Engineer: The target is a YqeG family HAD IIIA-type phosphatase from a Nitrospirota bacterium: MNKFSVITLAWRLAKPLDERLNAPIYVEELTEERFRKLGAGAVVLDHDGVLGPSRSDAPDETGIKILNGAVKAFGAGKVFVLSNTSSKREIREQRYENLVDGVRYIKSEKKPDPAGLGIASDLCKIDIRKIAVIDDGLLTGILMALSSGAIPVYAKRKRMSENLFAKTVRLSTTWPQIMCVRFLKRVREVWS

The starting design is a 63-residue minibinder: GKEQALADALRLYEYLVQKDDAADAIDKKGGTDDRVAEFQRNVRLTFEWARKVQRAYERLMKL

Predicted starting complex, target first:
Amino acid sequence: MNKFSVITLAWRLAKPLDERLNAPIYVEELTEERFRKLGAGAVVLDHDGVLGPSRSDAPDETGIKILNGAVKAFGAGKVFVLSNTSSKREIREQRYENLVDGVRYIKSEKKPDPAGLGIASDLCKIDIRKIAVIDDGLLTGILMALSSGAIPVYAKRKRMSENLFAKTVRLSTTWPQIMCVRFLKRVREVWS
Amino acid sequence: GKEQALADALRLYEYLVQKDDAADAIDKKGGTDDRVAEFQRNVRLTFEWARKVQRAYERLMKL
Repeated sequence: MNKFSVITLAWRLAKPLDERLNAPIYVEELTEERFRKLGAGAVVLDHDGVLGPSRSDAPDETGIKILNGAVKAFGAGKVFVLSNTSSKREIREQRYENLVDGVRYIKSEKKPDPAGLGIASDLCKIDIRKIAVIDDGLLTGILMALSSGAIPVYAKRKRMSENLFAKTVRLSTTWPQIMCVRFLKRVREVWS
Repeated sequence: GKEQALADALRLYEYLVQKDDAADAIDKKGGTDDRVAEFQRNVRLTFEWARKVQRAYERLMKL
């Protein structure tokens, strides 16, 4: 999806994006019970800053716990991981397969392009409108969910052991997206 | 106005893409001290620019 299409969607969806920005959840609090209450039949989760440090090869211990809770709630084959980090696709696919039963790592076009969400829907036979997208990226996973009619769950990681490079990547990814959403919403309120 | 606001948002999104490409390159080539320092410097400069743009629009919209 080209940059003009992304910004056009973000302009149109600035209000619901800002609503999600103001109602984050902490991903560590997603238990089996909390997953069941999302109103979803399947889930697509981000990796970077959600299931583990940015640029890491595999989910951390907390990420594995979260994924096991999702598998208990939705069943094997209803839990997917979708990340825009293209340099890690092959190693992550192998690591997820070996570490967490019932979870699939999706390789697709980058979010907010809906291709990866479509792959998840096709694999698990769950309508996109019943798939929850759990992501810390407003212009990536959350925009993908809103524009596709999926269930957007804006998530933050409360605690994570990460090196300086990983932290810099995470903040340089998430903070500008927050700024962009607030900027577009404010401009739209004043000049629309 | 609206056209400038959309242009600034596009520039910010373009920096997000460029930053991801730089991080991918570090993942593939190795994170020498020089490569990581340059990455961090470019991120800092982008944040400084973005904050200036944000403050300018906040002042314009206060009445």

What does the site look like?

Analyst: The binder's two helices lie against a largely hydrophobic, helical surface that includes the target's I7, W11, F165, W175, P176 and F183. Nearby, target loops present R55, S86 and S87 to aspartates on the binder's first helix. All structures and outcomes here come from a structural model, so they are plausible predictions that no measurement has confirmed.

Engineer: What does A5G do in the binder's first helix?

Analyst: Predicted binding is about the same. Alanine's methyl group rests against the target's F183 and V187, while glycine only grazes V187. That small contact seems dispensable, and the starting sequence remains the working design.

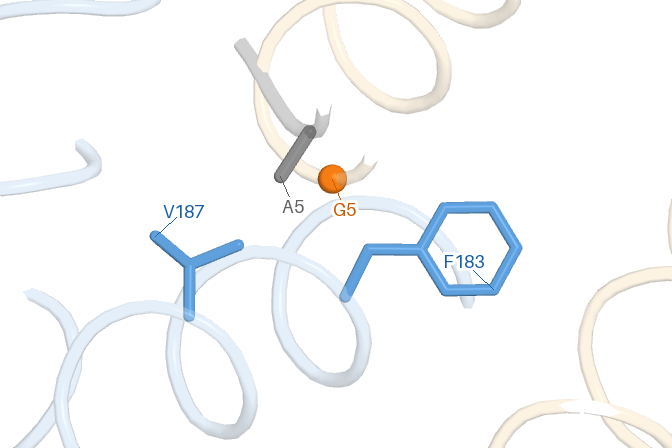
A5G beside target F183 and V187, with the old side chain gray, the new one orange and target residues blue. These views use one predicted model apiece and draw its polar contacts as dashes; a bond that most other predictions lack is treated as absent in the text.

Engineer: And V43Y, in the second helix?

Analyst: This candidate ranks lower. Tyrosine keeps valine's contacts with target T168 and S172 and reaches L171, but the binder's F47 loses its hold on target S172 and P176. The larger ring may crowd its neighbor a turn away.

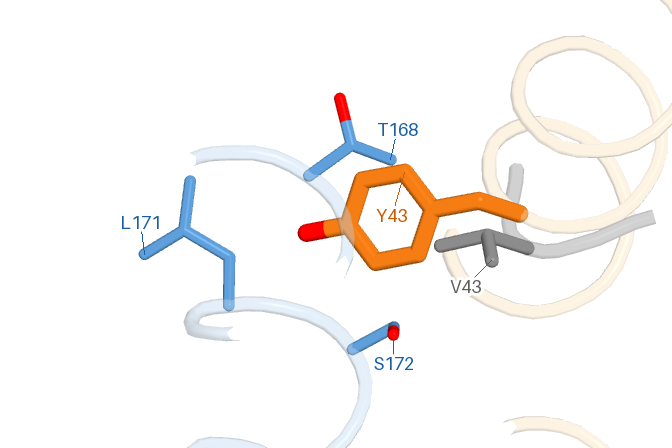
V43Y with target T168, L171 and S172.

Engineer: What about changing that neighbor, with F47R?

Analyst: It is predicted to bind worse. Phenylalanine lies across the target's S172, W175 and P176, whereas arginine retains only W175. A flexible, charged side chain probably covers this mostly nonpolar patch less well.

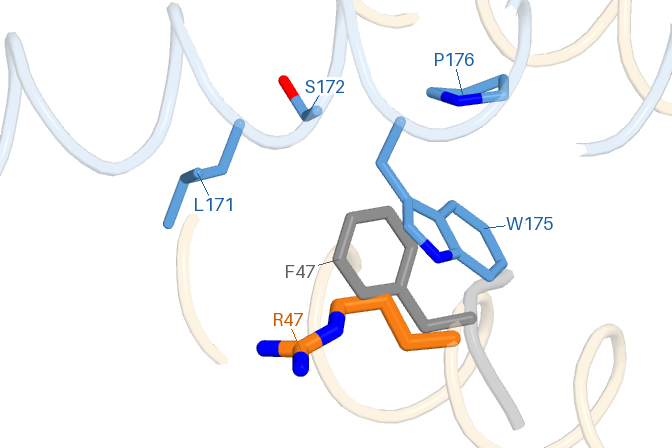
F47R with target L171, S172, W175 and P176.

Engineer: How does D21E fare in the first helix?

Analyst: Computed binding holds steady, and the replacement is not kept. Aspartate only brushes the target's K110, and the longer glutamate finds no lasting partner, so there appears to be little at stake.

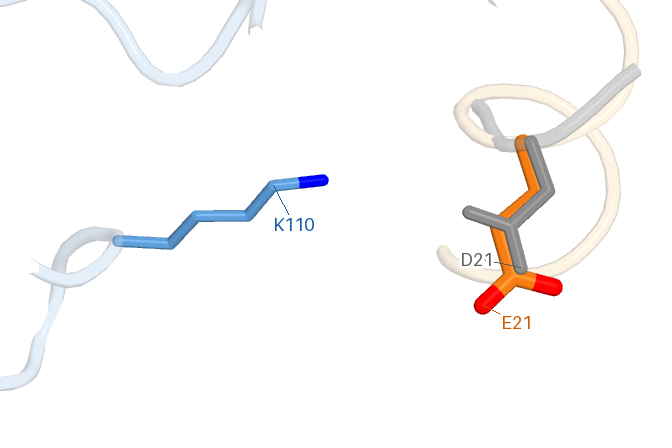
D21E near target K110.

Engineer: Suppose K2L in the first helix comes with E48Q in the second.

Analyst: The pair ranks about level with the working design, which stays. Leucine maintains lysine's contact with target W11 and adds W191, while neither residue at binder position 48 engages the target steadily. The extra hydrophobic contact brings no evident benefit in this combination.

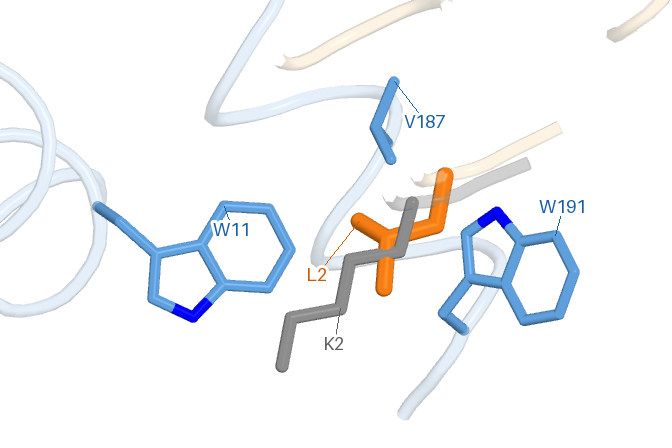
K2L with target W11, V187 and W191.

Engineer: What happens with F47A?

Analyst: Predicted binding is weaker. Alanine cannot span the target's S172, W175 and P176 as the ring does, and it only skims W175. This suggests that the position needs enough bulk to cover the patch.

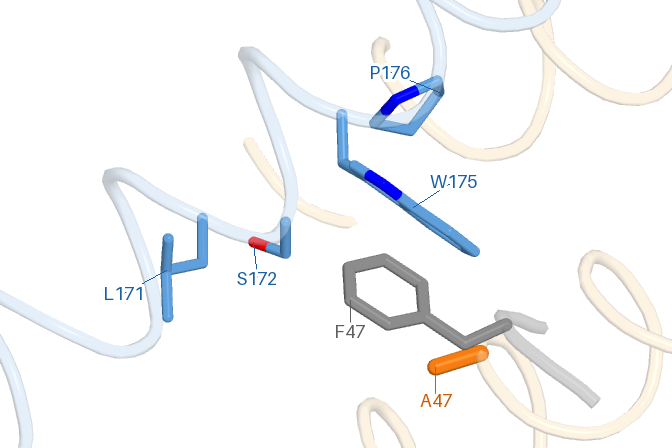
F47A with target L171, S172, W175 and P176.

Engineer: And A23M in the first helix, together with Q54V in the second?

Analyst: Computed binding goes down sharply. Methionine presses against target R55, F165 and V169, which alanine hardly reaches. Valine loosens glutamine's contact with target M179, and binder Q40 loses target L164. Methionine might crowd the salt bridges around R55, or the branched valine might suit the helix poorly, but this candidate cannot separate the two effects.

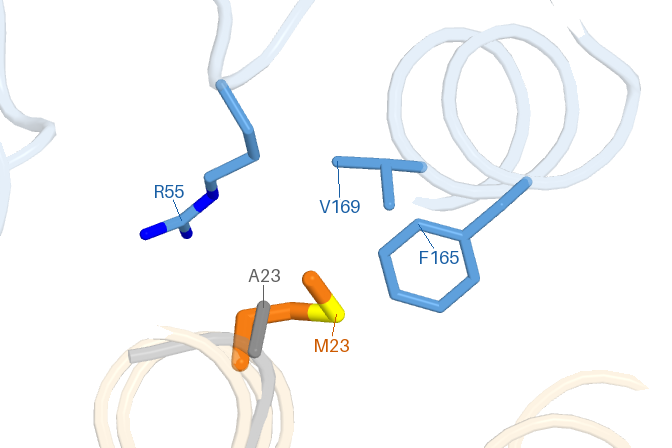
A23M with target R55, F165 and V169.

Engineer: What does L12W do in the first helix?

Analyst: It is computed to be unfavorable. Leucine sits against target P176 and C180. Tryptophan keeps P176 but trades C180 for W175 and M179, and binder F47 loses its own contact with P176. The large ring may be competing for surface that F47 already uses.

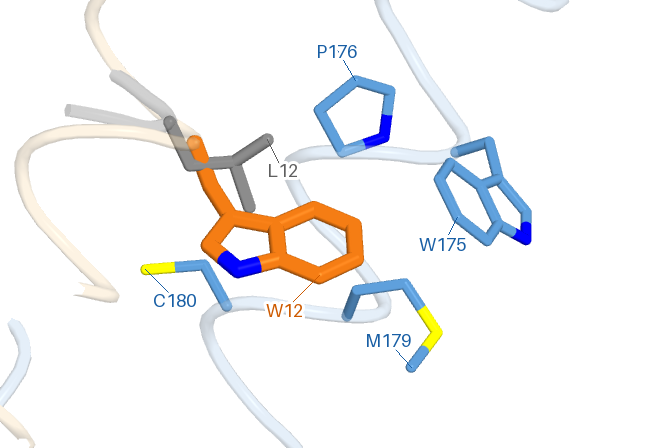
L12W with target W175, P176, M179 and C180.

Engineer: How about D27N, near the end of that helix?

Analyst: This candidate is predicted to bind far worse. Aspartate forms a salt bridge with target R55 and a hydrogen bond with S87. Asparagine keeps the hydrogen bond and still lies against R55 and K88, but its neutral amide cannot form the salt bridge. Since the two side chains are so close in size, the lost charge is the likely cause.

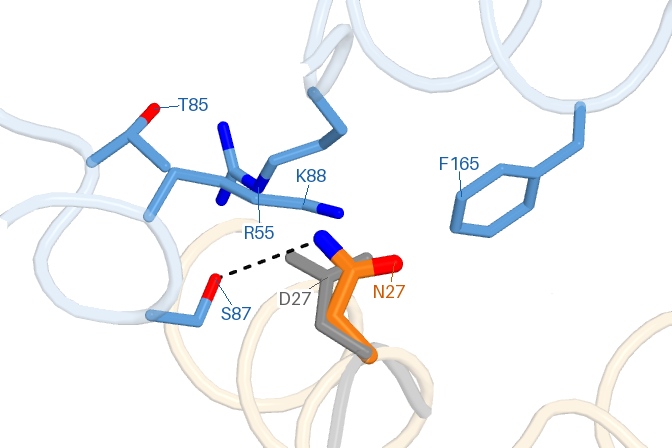
D27N with target R55, T85, S87, K88 and F165.

Engineer: What if the second helix carries both F47Y and R51F?

Analyst: The combination ranks lower. Tyrosine makes hydrogen bonds to the backbone of target L171 and S172 and keeps W175, but gives up P176. At binder position 51, arginine's faint contacts with target W175 and M179 become a faint contact with W175 alone. The new hydrogen bonds may not repay the cost of taking a hydroxyl out of water, though neither replacement is isolated.

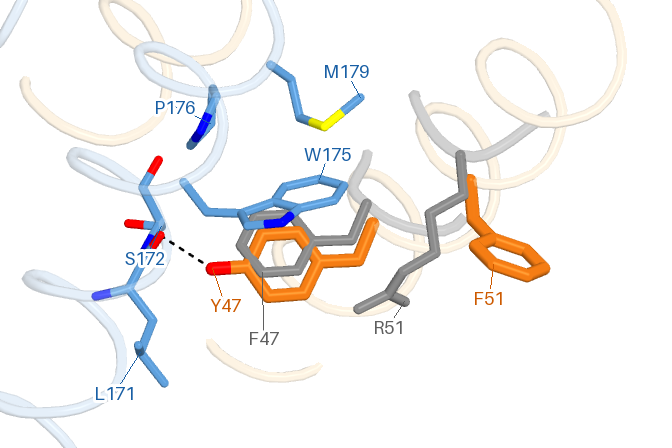
F47Y and R51F with target L171, S172, W175, P176 and M179.

Engineer: And L10F, in the first helix?

Analyst: Predicted binding is essentially unchanged, so leucine stays. Both side chains lie against the target's K3, F4 and I7. This patch seems to accept a larger hydrophobic group without rewarding it.

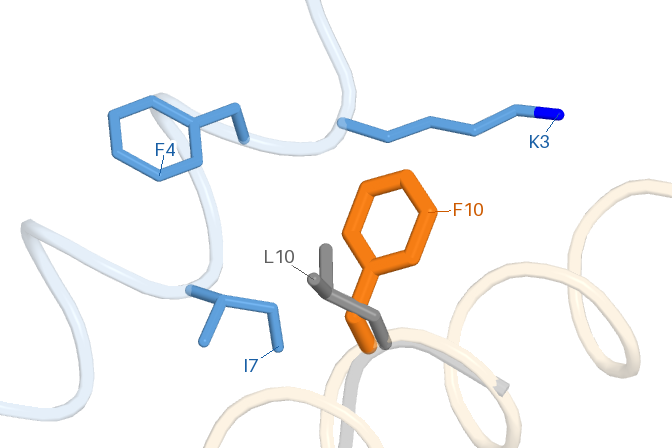
L10F with target K3, F4 and I7.

Engineer: How does F47L compare?

Analyst: It ranks about the same, and the working design keeps phenylalanine. Leucine lets go of target S172 but holds both W175 and P176, so an aromatic ring appears unnecessary. Arginine, alanine and tyrosine all lose P176 in lower-ranking candidates, which points to nonpolar coverage as the useful feature in this working design.

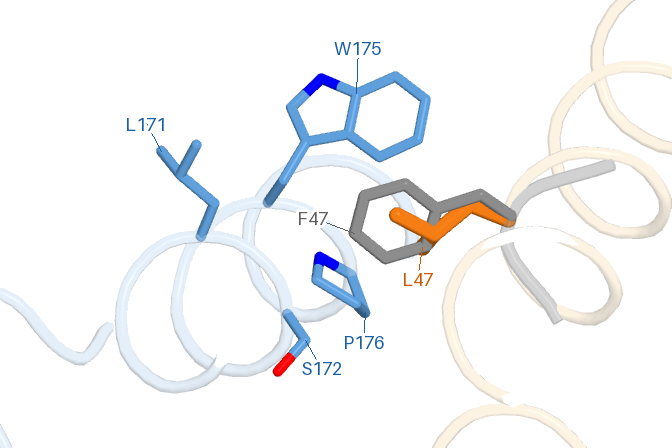
F47L with target L171, S172, W175 and P176.

Engineer: What about A5Y with L60I, near opposite ends of the binder chain?

Analyst: Computed binding hardly moves, and neither is carried forward. Tyrosine keeps target V187 and exchanges F183 for R186, while binder position 60 has no stable contact before or after. Binder K2 and L6 also lose target W11. With glycine tolerated too, position 5 looks permissive about size.

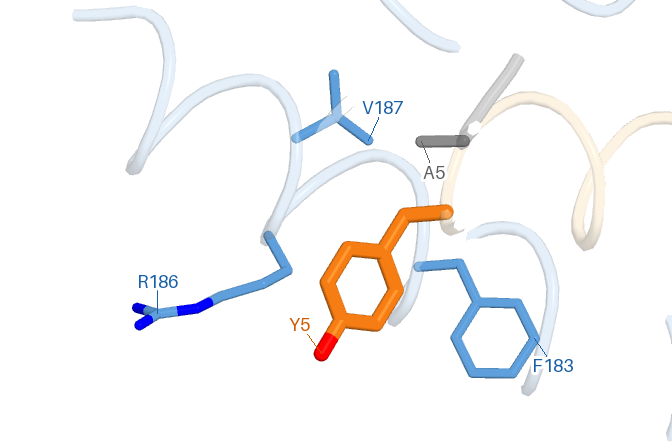
A5Y with target F183, R186 and V187.

Engineer: And Y57I with L60F, both in the second helix?

Analyst: Predicted binding is much weaker. Tyrosine contacts target F183 and W191, but isoleucine reaches only F183. The new phenylalanine picks up W191, where leucine has no steady partner, and binder K2 loses target W11. A ring at 60 may be a poor substitute for one at 57, although either replacement could be responsible.

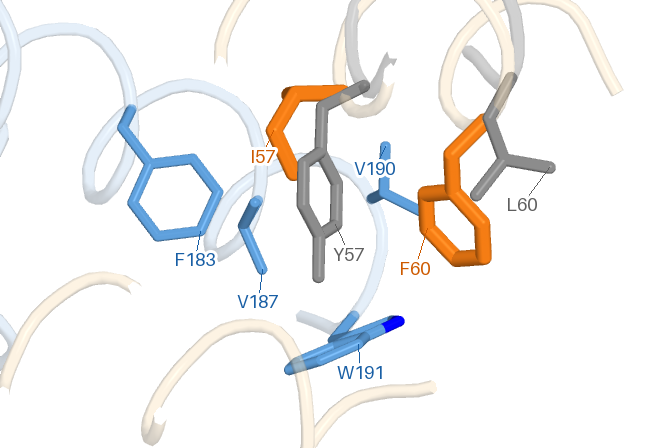
Y57I and L60F with target F183, V187, V190 and W191.

Engineer: What does F39H do, earlier in that helix?

Analyst: Computed binding goes down. Phenylalanine fits against the target's F165, T168 and V169, while histidine holds only F165. The smaller, more polar ring probably fills this hydrophobic corner less well.

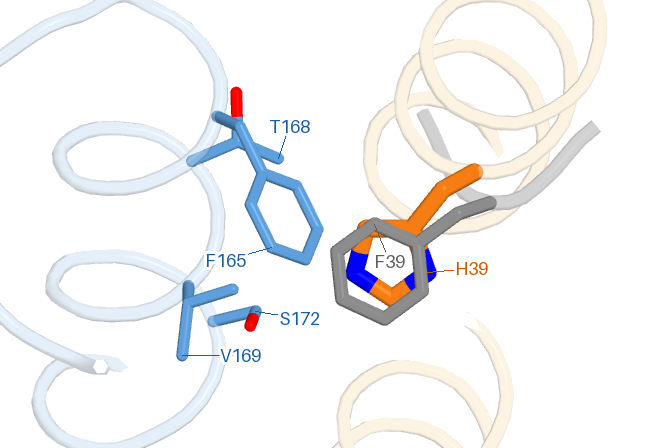
F39H with target F165, T168, V169 and S172.

Engineer: How about L16I, in the middle of the first helix?

Analyst: It is predicted to bind better and becomes the working design. Isoleucine meets the same target residues as leucine, T173, P176 and Q177, and elsewhere binder A9 gains target F183. Branching closer to the backbone may seat the helix a little differently, but the contacts do not clearly explain the gain.

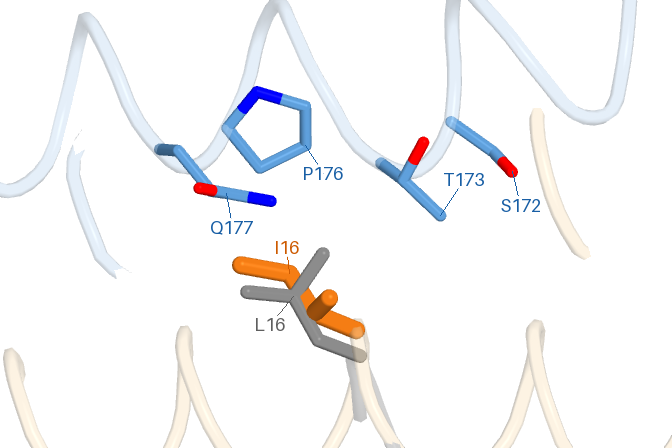
L16I with target S172, T173, P176 and Q177.

Engineer: On that background, what does Y57W do?

Analyst: The candidate ranks about level, so tyrosine stays. Tryptophan touches the same target residues, F183 and W191, which suggests that either large aromatic side chain can bridge them.

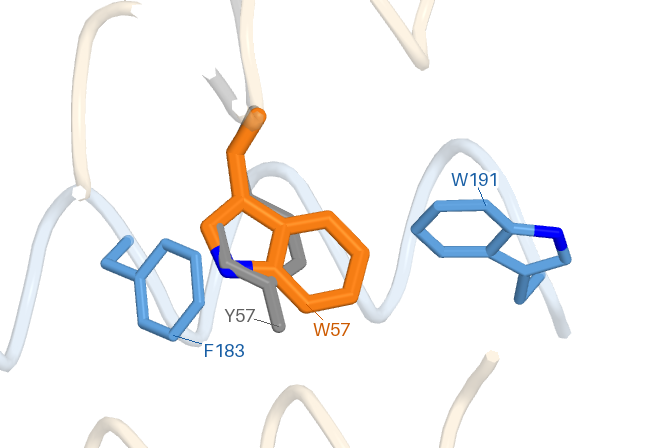
Y57W with target F183 and W191.

Engineer: And V36L with R51F, both in the second helix?

Analyst: Predicted binding is far stronger, and both join the working design. Going in, binder V36 touches target F165 and binder R51 rests against target W175. Leucine makes no steady target contact, while phenylalanine stays on W175. Elsewhere, binder V17 gains target K3, and binder K19 gains hydrogen bonds to target T173 and the backbone of V169. There are losses too: binder L12 and I16 leave target M179 and Q177 respectively, and binder D20 loses a salt bridge with target K110.

An aromatic partner may suit W175, or the helices may settle differently. Neither replacement can take the credit alone, especially as R51F also appears in the lower-ranking candidate with F47Y.

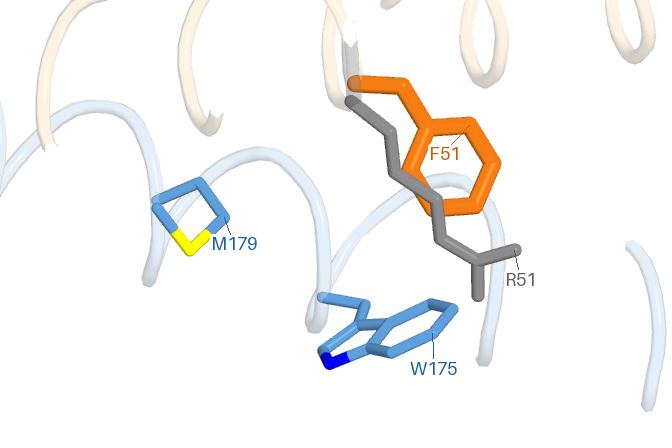
R51F with target W175 and M179.

Engineer: Which design is best overall?

Analyst: The one carrying L16I, V36L and R51F, which ranks far higher than the start and has a confidently predicted interface: GKEQALADALRLYEYIVQKDDAADAIDKKGGTDDRLAEFQRNVRLTFEWAFKVQRAYERLMKL

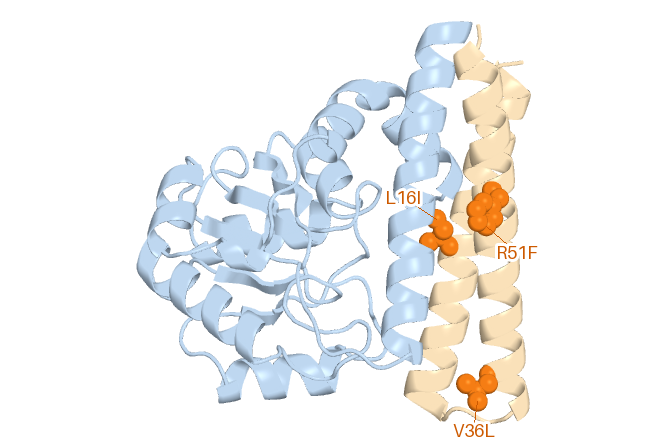
The whole final complex, with the target pale blue, the binder pale orange and the side chains from L16I, V36L and R51F as orange spheres.

Engineer: So what does this target want from a binder?

Analyst: The predictions favor a long hydrophobic face with an acidic cluster at one end. Binder D20, D24 and D27 all form salt bridges with target R55, and the evidence for keeping the negative charge is direct at position 27. Beside them, binder K19 supplies hydrogen bonds to the target helix.

Along the binder's hydrophobic face, they favor phenylalanine over histidine at 39, against target F165 and V169, and isoleucine over leucine at 16, against target T173 and P176. Position 47 calls for a substantial nonpolar side chain, phenylalanine or leucine, beside target W175. Tyrosine or tryptophan serves at 57, against target F183. Leucine at 36 and phenylalanine at 51 are favored as a pair, while binder positions 5, 10 and 21 tolerate the replacements tried.

The predictions go against neutralizing 27, placing arginine or alanine at 47, and introducing bulky rings at 12 or 43, where new contacts come at the expense of binder F47. They also disfavor the pairs A23M with Q54V, F47Y with R51F, and Y57I with L60F. Touching more of this target is not enough to raise predicted binding: a side chain apparently has to fit without displacing its neighbors.